Design review of a nanobody against a Prevotella DUF6108 family protein

The starting design was a nanobody that lay against its target, a DUF6108 family protein from Prevotella, mainly through CDR3 and one face of its framework. Every structure and effect on binding described here was computed, not measured. Residues are numbered sequentially along each chain, not by an antibody scheme.

Target sequence: MANAQEGLAVNNIFQQYGHSKGCKMVVMKNTKLRGFHLIIYKSLTYPDKYAADINTHLKTDRRAAKKIREVIDNGSIASGYYMMPPHANGINRYVLFSHTSKGKGAVIYIEDELSPEDIMTICYTKRGW

Starting nanobody: QVQLVESGGGSVQPGGSLRLSCVVSGYTSSDYVIGWFRQVPGKGLEWVSGIDRRSGSTYYADSVKGRFTISQDNAKNTVYLQMNSLKPEDTAMYYCAAMELINDDFAILFYWGKGTQVTVSS

The two are predicted to dock like this:
């Protein structure tokens, strides 16, 4: 099966850490919500010790991305939401992440027909959860 | 593998009540939440309510506060959404999702349910 993240460094994150101790990877493919189609959803939760390497891969992908949202904390990007160049077949591709020096980090990769606002609703919750 | 099954949707007149259920199986994480989302055809997704299954803490969108109550029965691995005083604008497909919260405001999906329809009309 063709790699949905072809040409993106985020693929290395999932390949290297997807089964590593302390990490949790989720993959959902061809999931239909009413009126929408999640073609692929991949997420990885990781401990802080992998954050520096994961950020290196994310940095590579950000160079070609349209930045939808970034949160800066003490000079570092604490979270980010990026629209990547589309897949060769025209499907939209998104990378999202959140991480701190003392907590869990997470990376999400999405190919879908959802709007950026719908992705925001799914991945960013109201304060106080 | 995580599975979620929603049920309890249906048709009701304004002012009526429905109770949605979300049965969770295969999920053993100690750090997870169940969220309810809804979608009107042709419109965006709206977060409705959430419960932290570990702590029991509950959360509501302003549009449903005082009318909807989320609760759980851990023995049955089930989350309920009691919807009272229903209005036509509550008409939507309702989905439950199993999620982990990172840093209070970033969610990782484990699974979306397939949805259950709620229709509120005269």
């Amino acid at each position: 099966m063709a790699n949905a993240q072809e040409g993106l460094a985020v693929n290395n994150i999932f390949q290297q850490y997807g089964h590593s101790k302390g990490c949790k990877m989720v993959v959902m493919k061809n999931t239909k919500l009413r009126g929408f189609h999640l073609i692929i959803y991949k997420s990885l939760t990781y401990p802080d010790k992998y954050a520096a390497d994961i950020n290196t891969h994310l940095k590579t992908d950000r160079r070609a991305a349209k930045k939808i949202r970034e949160v800066i904390d003490n000079g570092s990007i604490a979270s980010g939401y990026y629209m990547m160049p589309p897949h060769a077949n025209g499907i939209n591709r998104y990378v999202l992440f959140s991480h701190t020096s003392k907590g869990k980090g997470a990376v999400i990769y999405i190919e879908d027909e959802l709007s950026p606002e719908d992705i925001m609703t799914i991945c960013y919750t109201k304060r106080g959860w | 593998q995580v599975q979620l099954v929603e049920s309890g949707g249906g048709s009701v007149q304004p002012g009526g009540s429905l109770r949605l259920s979300c049965v969770v199986s295969g999920y053993t994480s100690s750090d997870y939440v169940i969220g309810w989302f809804r979608q009107v055809p042709g419109k965006g997704l709206e977060w409705v309510s959430g419960i932290d299954r570990r702590s029991g803490s509950t959360y509501y969108a302003d549009s449903v506060k005082g009318r909807f109550t989320i609760s759980q029965d851990n023995a049955k691995n089930t989350v309920y959404l009691q919807m009272n005083s229903l209005k036509p604008e509550d008409t939507a497909m309702y989905y439950c999702a199993a999620m982990e919260l990172i840093n209070d405001d970033f969610a990782i999906l484990f699974y979306w349910g397939k949805g259950t329809q709620v229709t509120v009309s005269s």

In CDR3, F106 sat between the target's strands (L96, F97, S98, A106, I108) and helix (C123, Y124), while L109 rested on target M28, Y41 and I122. Binder V33, W47, Y59, M99 and L101 gathered around W129, at the end of the target's C-terminal tail. Each round's swaps were made on the working design, the best one so far, and compared with it.

In round 1, the model's output for S29D/L101V/A107R was impaired binding, and the swaps were dropped. Binder S29, in CDR1, had made no lasting contact, but L101 had touched target T125 and W129, and A107 had paired its backbone with target C123. Arginine may have been too bulky there, though no reliable pose emerged to show it.

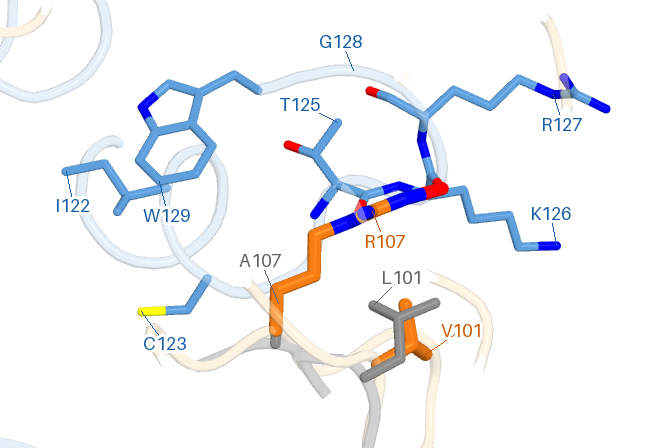
Binder swaps A107R and L101V near target C123, T125 and W129, with old side chains gray, new ones orange and target residues blue. Dashes in these pictures mark polar contacts in a single prediction; the discussion ignores those that don't recur across predictions.

The M99G/N103S/A107G variant of round 2 showed poorer predicted binding and was set aside. Its placement was uncertain. It cut back three CDR3 side chains that had touched target W129, S98 and C123 respectively, and two added glycines may have loosened the loop.

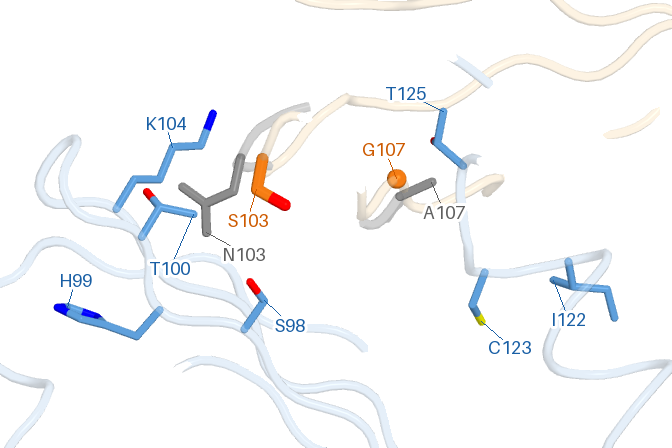
Binder swaps A107G and N103S near target S98 and C123.

With E100D/D105V/I108L in round 3, the modelled interaction was severely undermined, and the starting design stayed. Binder E100 had formed salt bridges with target K24 and K104, D105 had paired backbones with target T125, and I108 had lain on the target's strands. Aspartate keeps glutamate's charge with less reach, but without a dependable pose no swap could be singled out.

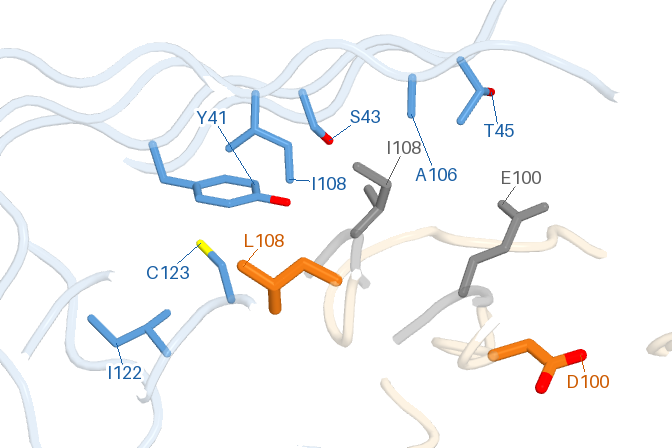
Binder swaps I108L and E100D near target S43, A106 and I108.

Round 4 looked at G35E/L101Y, and the prediction was reduced binding, so neither was kept. Binder G35, in CDR1, had grazed target W129, and L101 had leaned on it. Both swaps added bulk near that ring, a possible source of crowding, though the variant could not be placed with confidence.

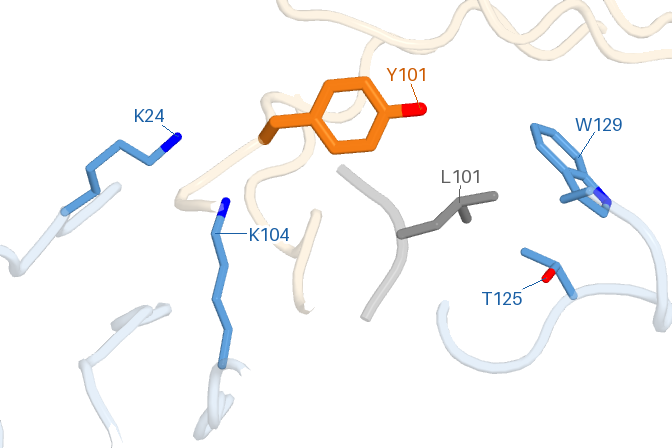
Binder swap L101Y near target T125 and W129, with the variant laid onto the earlier design's pose.

As for M99R/F106L/F110Y in round 5, predicted binding improved, and this became the working design. Binder R99 kept methionine's contact with target W129 and added a hydrogen bond to the backbone of target R127. L106 occupied phenylalanine's hydrophobic site with less bulk, and Y110 traded target V26 for K24 and T45. The pose shifted, bringing framework F37 onto target L33 and W129, so the credit could not be divided.

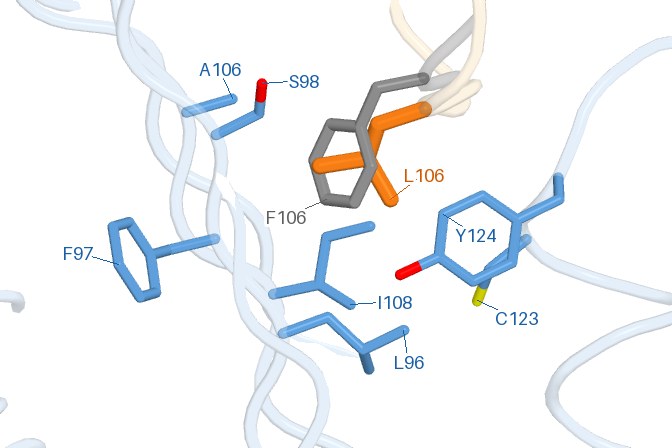
Binder swap F106L among target L96, F97, S98, I108 and Y124.

In round 6, the model returned impaired binding for R99G, and arginine stayed. Glycine lost both the hydrogen bond to target R127 and the packing on W129, and the nanobody shifted. A long side chain here apparently helped hold the target's tail.

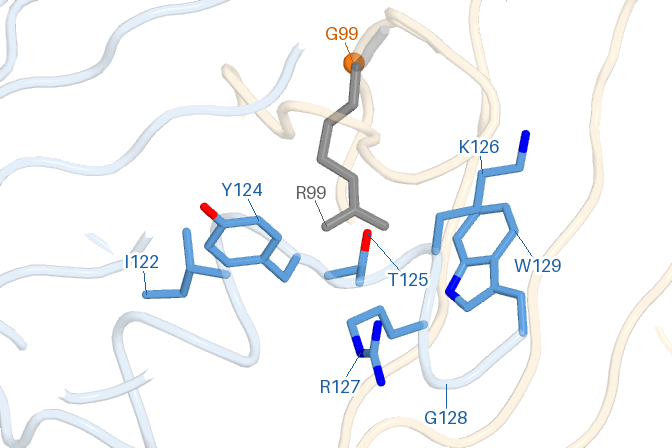
Binder swap R99G beside target R127 and W129.

The R99S/L109E variant of round 7 showed much poorer predicted binding and was discarded. No trustworthy pose was found. Besides shortening residue 99, it put a charge where leucine had nestled among target M28, Y41 and W129, probably a costly place to bury one.

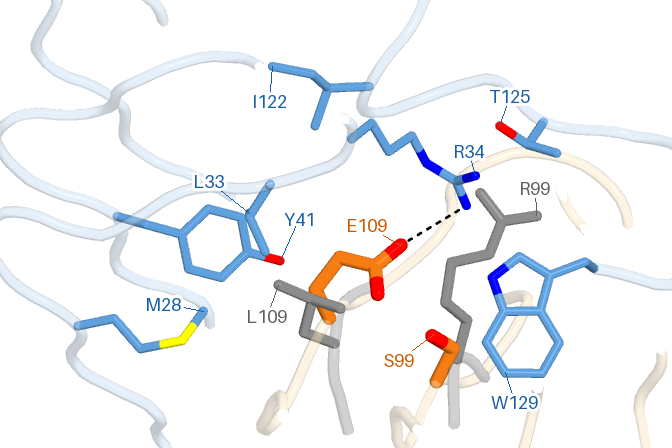
Binder swaps L109E and R99S near target M28, Y41 and W129.

With I34A/D52N/Y59V in round 8, the computed interaction was greatly undermined, and the working design stood. Binder I34, in CDR1, had made no regular contact, while D52 and Y59, in CDR2, had only brushed target K126 and R127. Those slim contacts did not explain the result, and the variant's pose was unresolved.

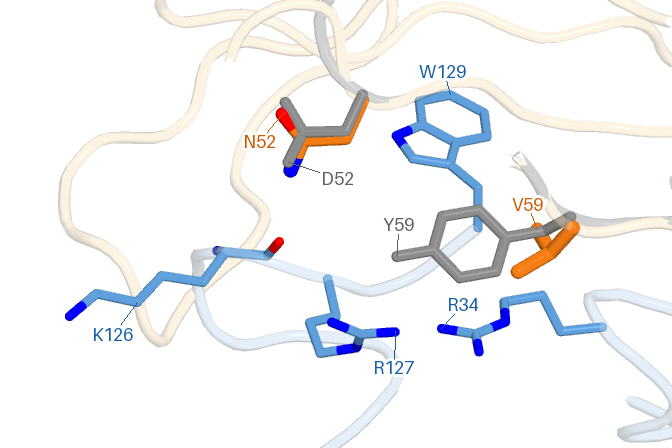
Binder swaps Y59V and D52N near target K126 and R127, with the variant laid onto the earlier design's pose.

Round 9 tried A98T/N103P, which was predicted to reduce binding sharply and was dropped. Binder A98 had scarcely reached target W129, whereas N103 had hydrogen-bonded to target S98 and touched T100. Proline cannot make that bond and restricts the backbone, a plausible cause, though no firm pose confirmed it.

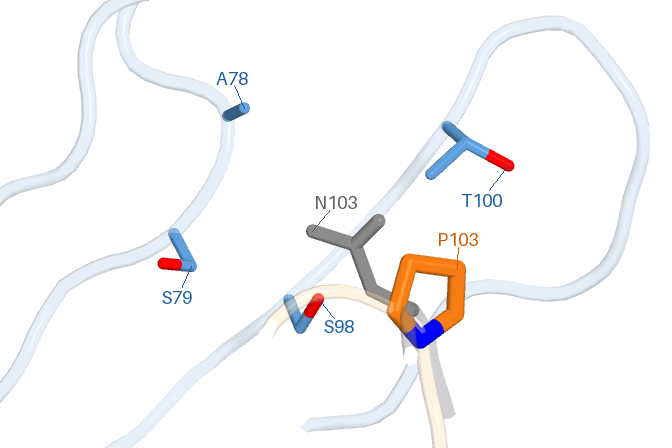
Binder swap N103P near target S98 and T100.

For I34A/Y59V in round 10, predicted binding improved, and both swaps were carried forward. The backbone of binder A34 now hydrogen-bonded to target W129, while V59 made no lasting contact. Binder R99 and N103 gained bonds to the target backbone, although R54 came near the like-charged target R127. This variant differed from round 8 only in retaining D52, so D52N accounted for the gap, perhaps by removing a negative charge beside the target's basic tail.

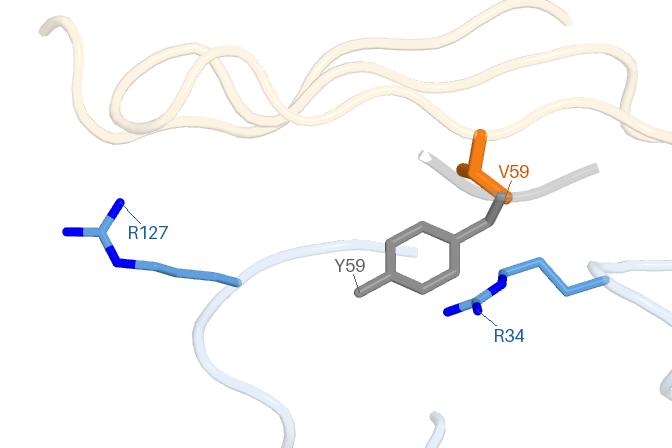
Binder swap Y59V near target R34 and R127.

In round 11, the model gave heavily impaired binding for L106D, and leucine was retained. Aspartate hydrogen-bonded to target S98 but abandoned the rest of the site, including L96, F97, I108 and Y124. The pose shifted and binder R99 lost hydrogen bonds. One polar bond was apparently a poor exchange for buried hydrophobic surface.

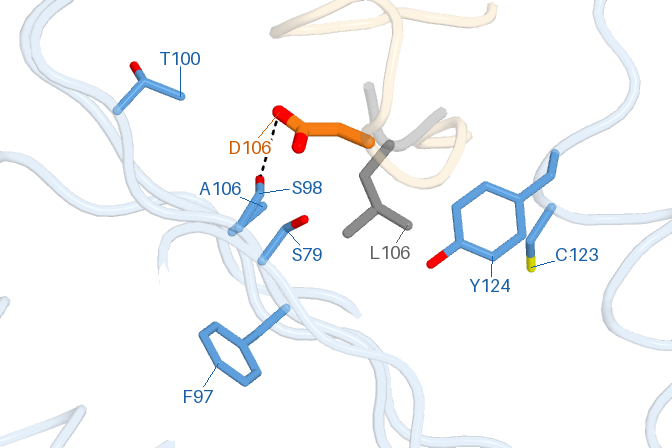
Binder swap L106D near target F97, S98 and Y124.

The V33A variant of round 12 showed better predicted binding and became the working design. In CDR1, alanine still touched target G128 and W129 but no longer R127. The like-charge encounter between binder R54 and target R127 disappeared, as did a bond from R99 to target T125. The smaller side chain may have let the tail settle more comfortably.

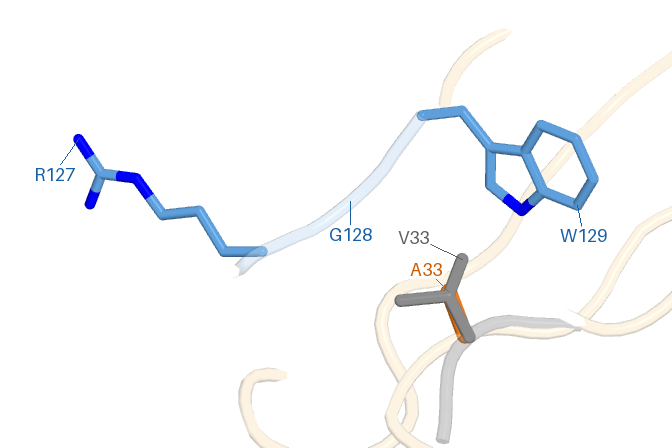
Binder swap V33A beside target R127, G128 and W129.

With L106I in round 13, the modelled interaction was essentially undisturbed, and leucine stayed. Isoleucine kept target F97, S98, I108 and Y124 but lost L96, A106 and C123, while nearby binder residues picked up contacts. The site seemed to tolerate a change of shape if the side chain remained hydrophobic.

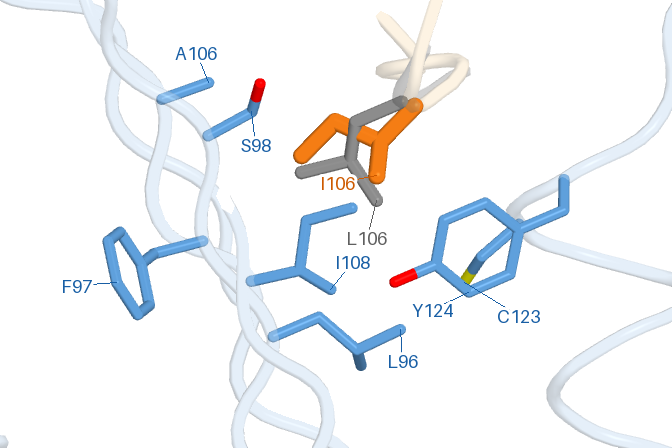
Binder swap L106I among target L96, F97, I108 and Y124.

Round 14 examined G50S/L109Q, and the forecast was greatly reduced binding, so both were dropped. Binder Q109 kept leucine's partners and added a backbone hydrogen bond to target S43. In CDR2, S50 pressed on target W129, which glycine had only skimmed, and binder A34 lost its bond to that residue. Either a buried polar amide or crowding of the tryptophan could have been responsible.

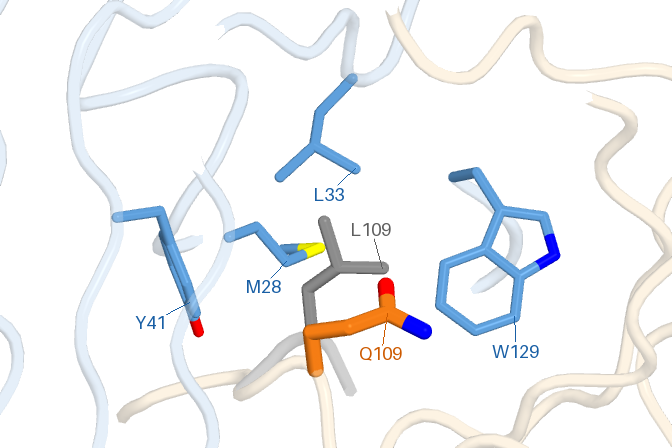
Binder swap L109Q among target M28, Y41 and W129.

As for L101Y alone in round 15, predicted binding suffered, and leucine remained. Both side chains lay against target K126, and the only loss was between binder L106 and target A106. The contacts offered little explanation.

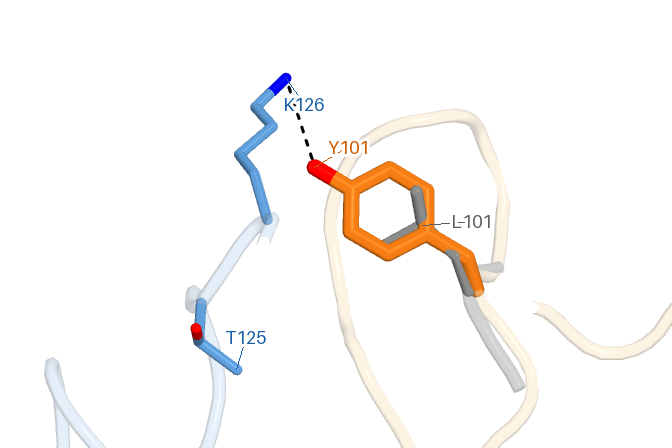
Binder swap L101Y beside target T125 and K126.

In round 16, the model's output for Y32K/D52I/L101H was severely impaired binding, and none was kept. Binder Y32, in CDR1, had hydrogen-bonded to the backbone of target T125 and lain along K126 and R127, and lysine lost all of this. I52 lost aspartate's bond to the backbone of target G128, though H101 gained one to T125. Adding a positive charge and removing a negative one probably suited the basic tail poorly.

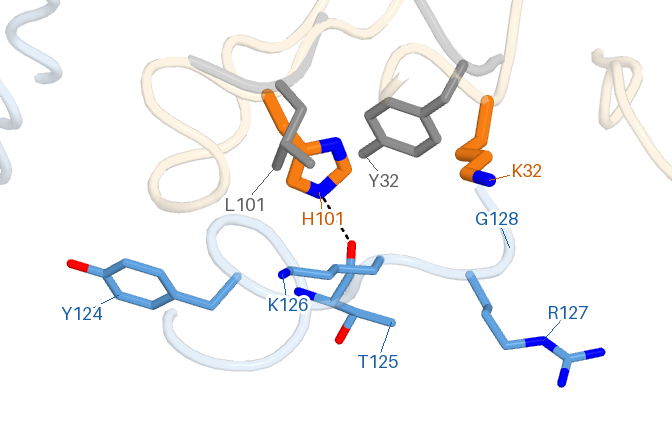
Binder swaps L101H and Y32K near target T125, K126 and R127.

The G50Q/I51N/L101I variant of round 17 showed far poorer predicted binding and was set aside. Binder Q50 pressed on target W129, N51 lost isoleucine's faint contact with it, and I101 stayed on target K126. As in round 14, a side chain at position 50 coincided with loss of the bond from binder A34 to W129, suggesting crowding without isolating it.

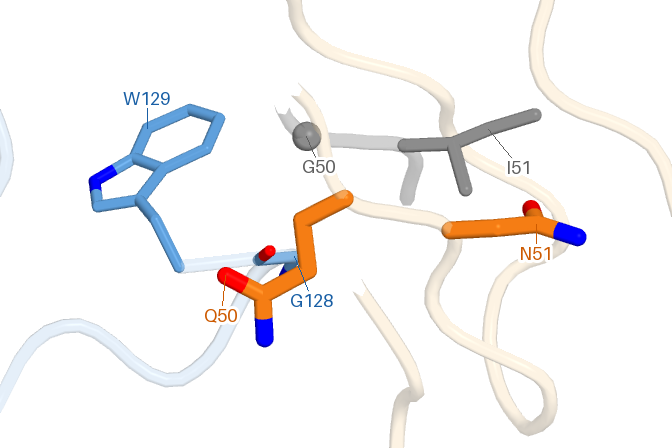
Binder swaps G50Q and I51N near target G128 and W129.

The best design overall came from round 12 and carried V33A/I34A/Y59V/M99R/F106L/F110Y. Its predicted binding was far better than the start's, and its interface was modelled with confidence.

Final nanobody: QVQLVESGGGSVQPGGSLRLSCVVSGYTSSDYAAGWFRQVPGKGLEWVSGIDRRSGSTVYADSVKGRFTISQDNAKNTVYLQMNSLKPEDTAMYYCAARELINDDLAILYYWGKGTQVTVSS

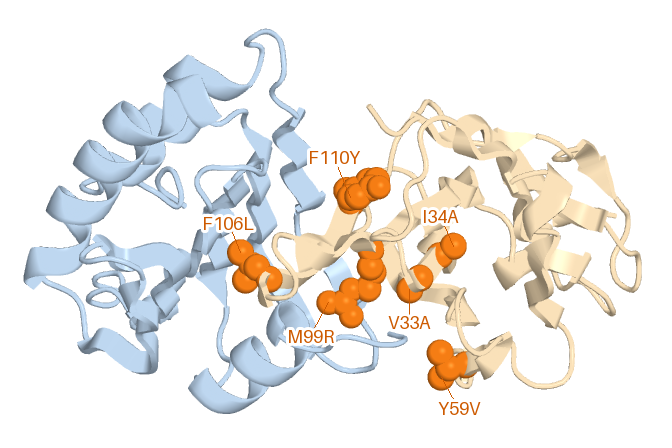
The whole final complex, with the target pale blue, the binder pale orange and side chains that differ from the start as orange spheres.

The predictions favored a binder that fills the site between the target's strands and helix while cradling its tail. The site wanted a hydrophobic residue at binder position 106, with leucine and isoleucine about equal. Leucine at 109 covered target M28, Y41 and W129, and A107 paired backbones with target C123. At the polar rim, binder E100 and D105 met target K104 and R69, and N103 bonded to target S98 and T100.

Around target W129, the models favored a long arginine at binder position 99 and small residues at 33, 34 and 50, with framework F37 and W47 packed against the ring. The rest of the tail was best served by binder Y32, D52 and L101. Single-swap comparisons argued against aspartate at 106, glycine at 99, tyrosine at 101 and asparagine at 52. Polar residues at 109, bulk at 50, lysine at 32 and proline at 103 also looked worth avoiding, though each was tested only alongside other swaps.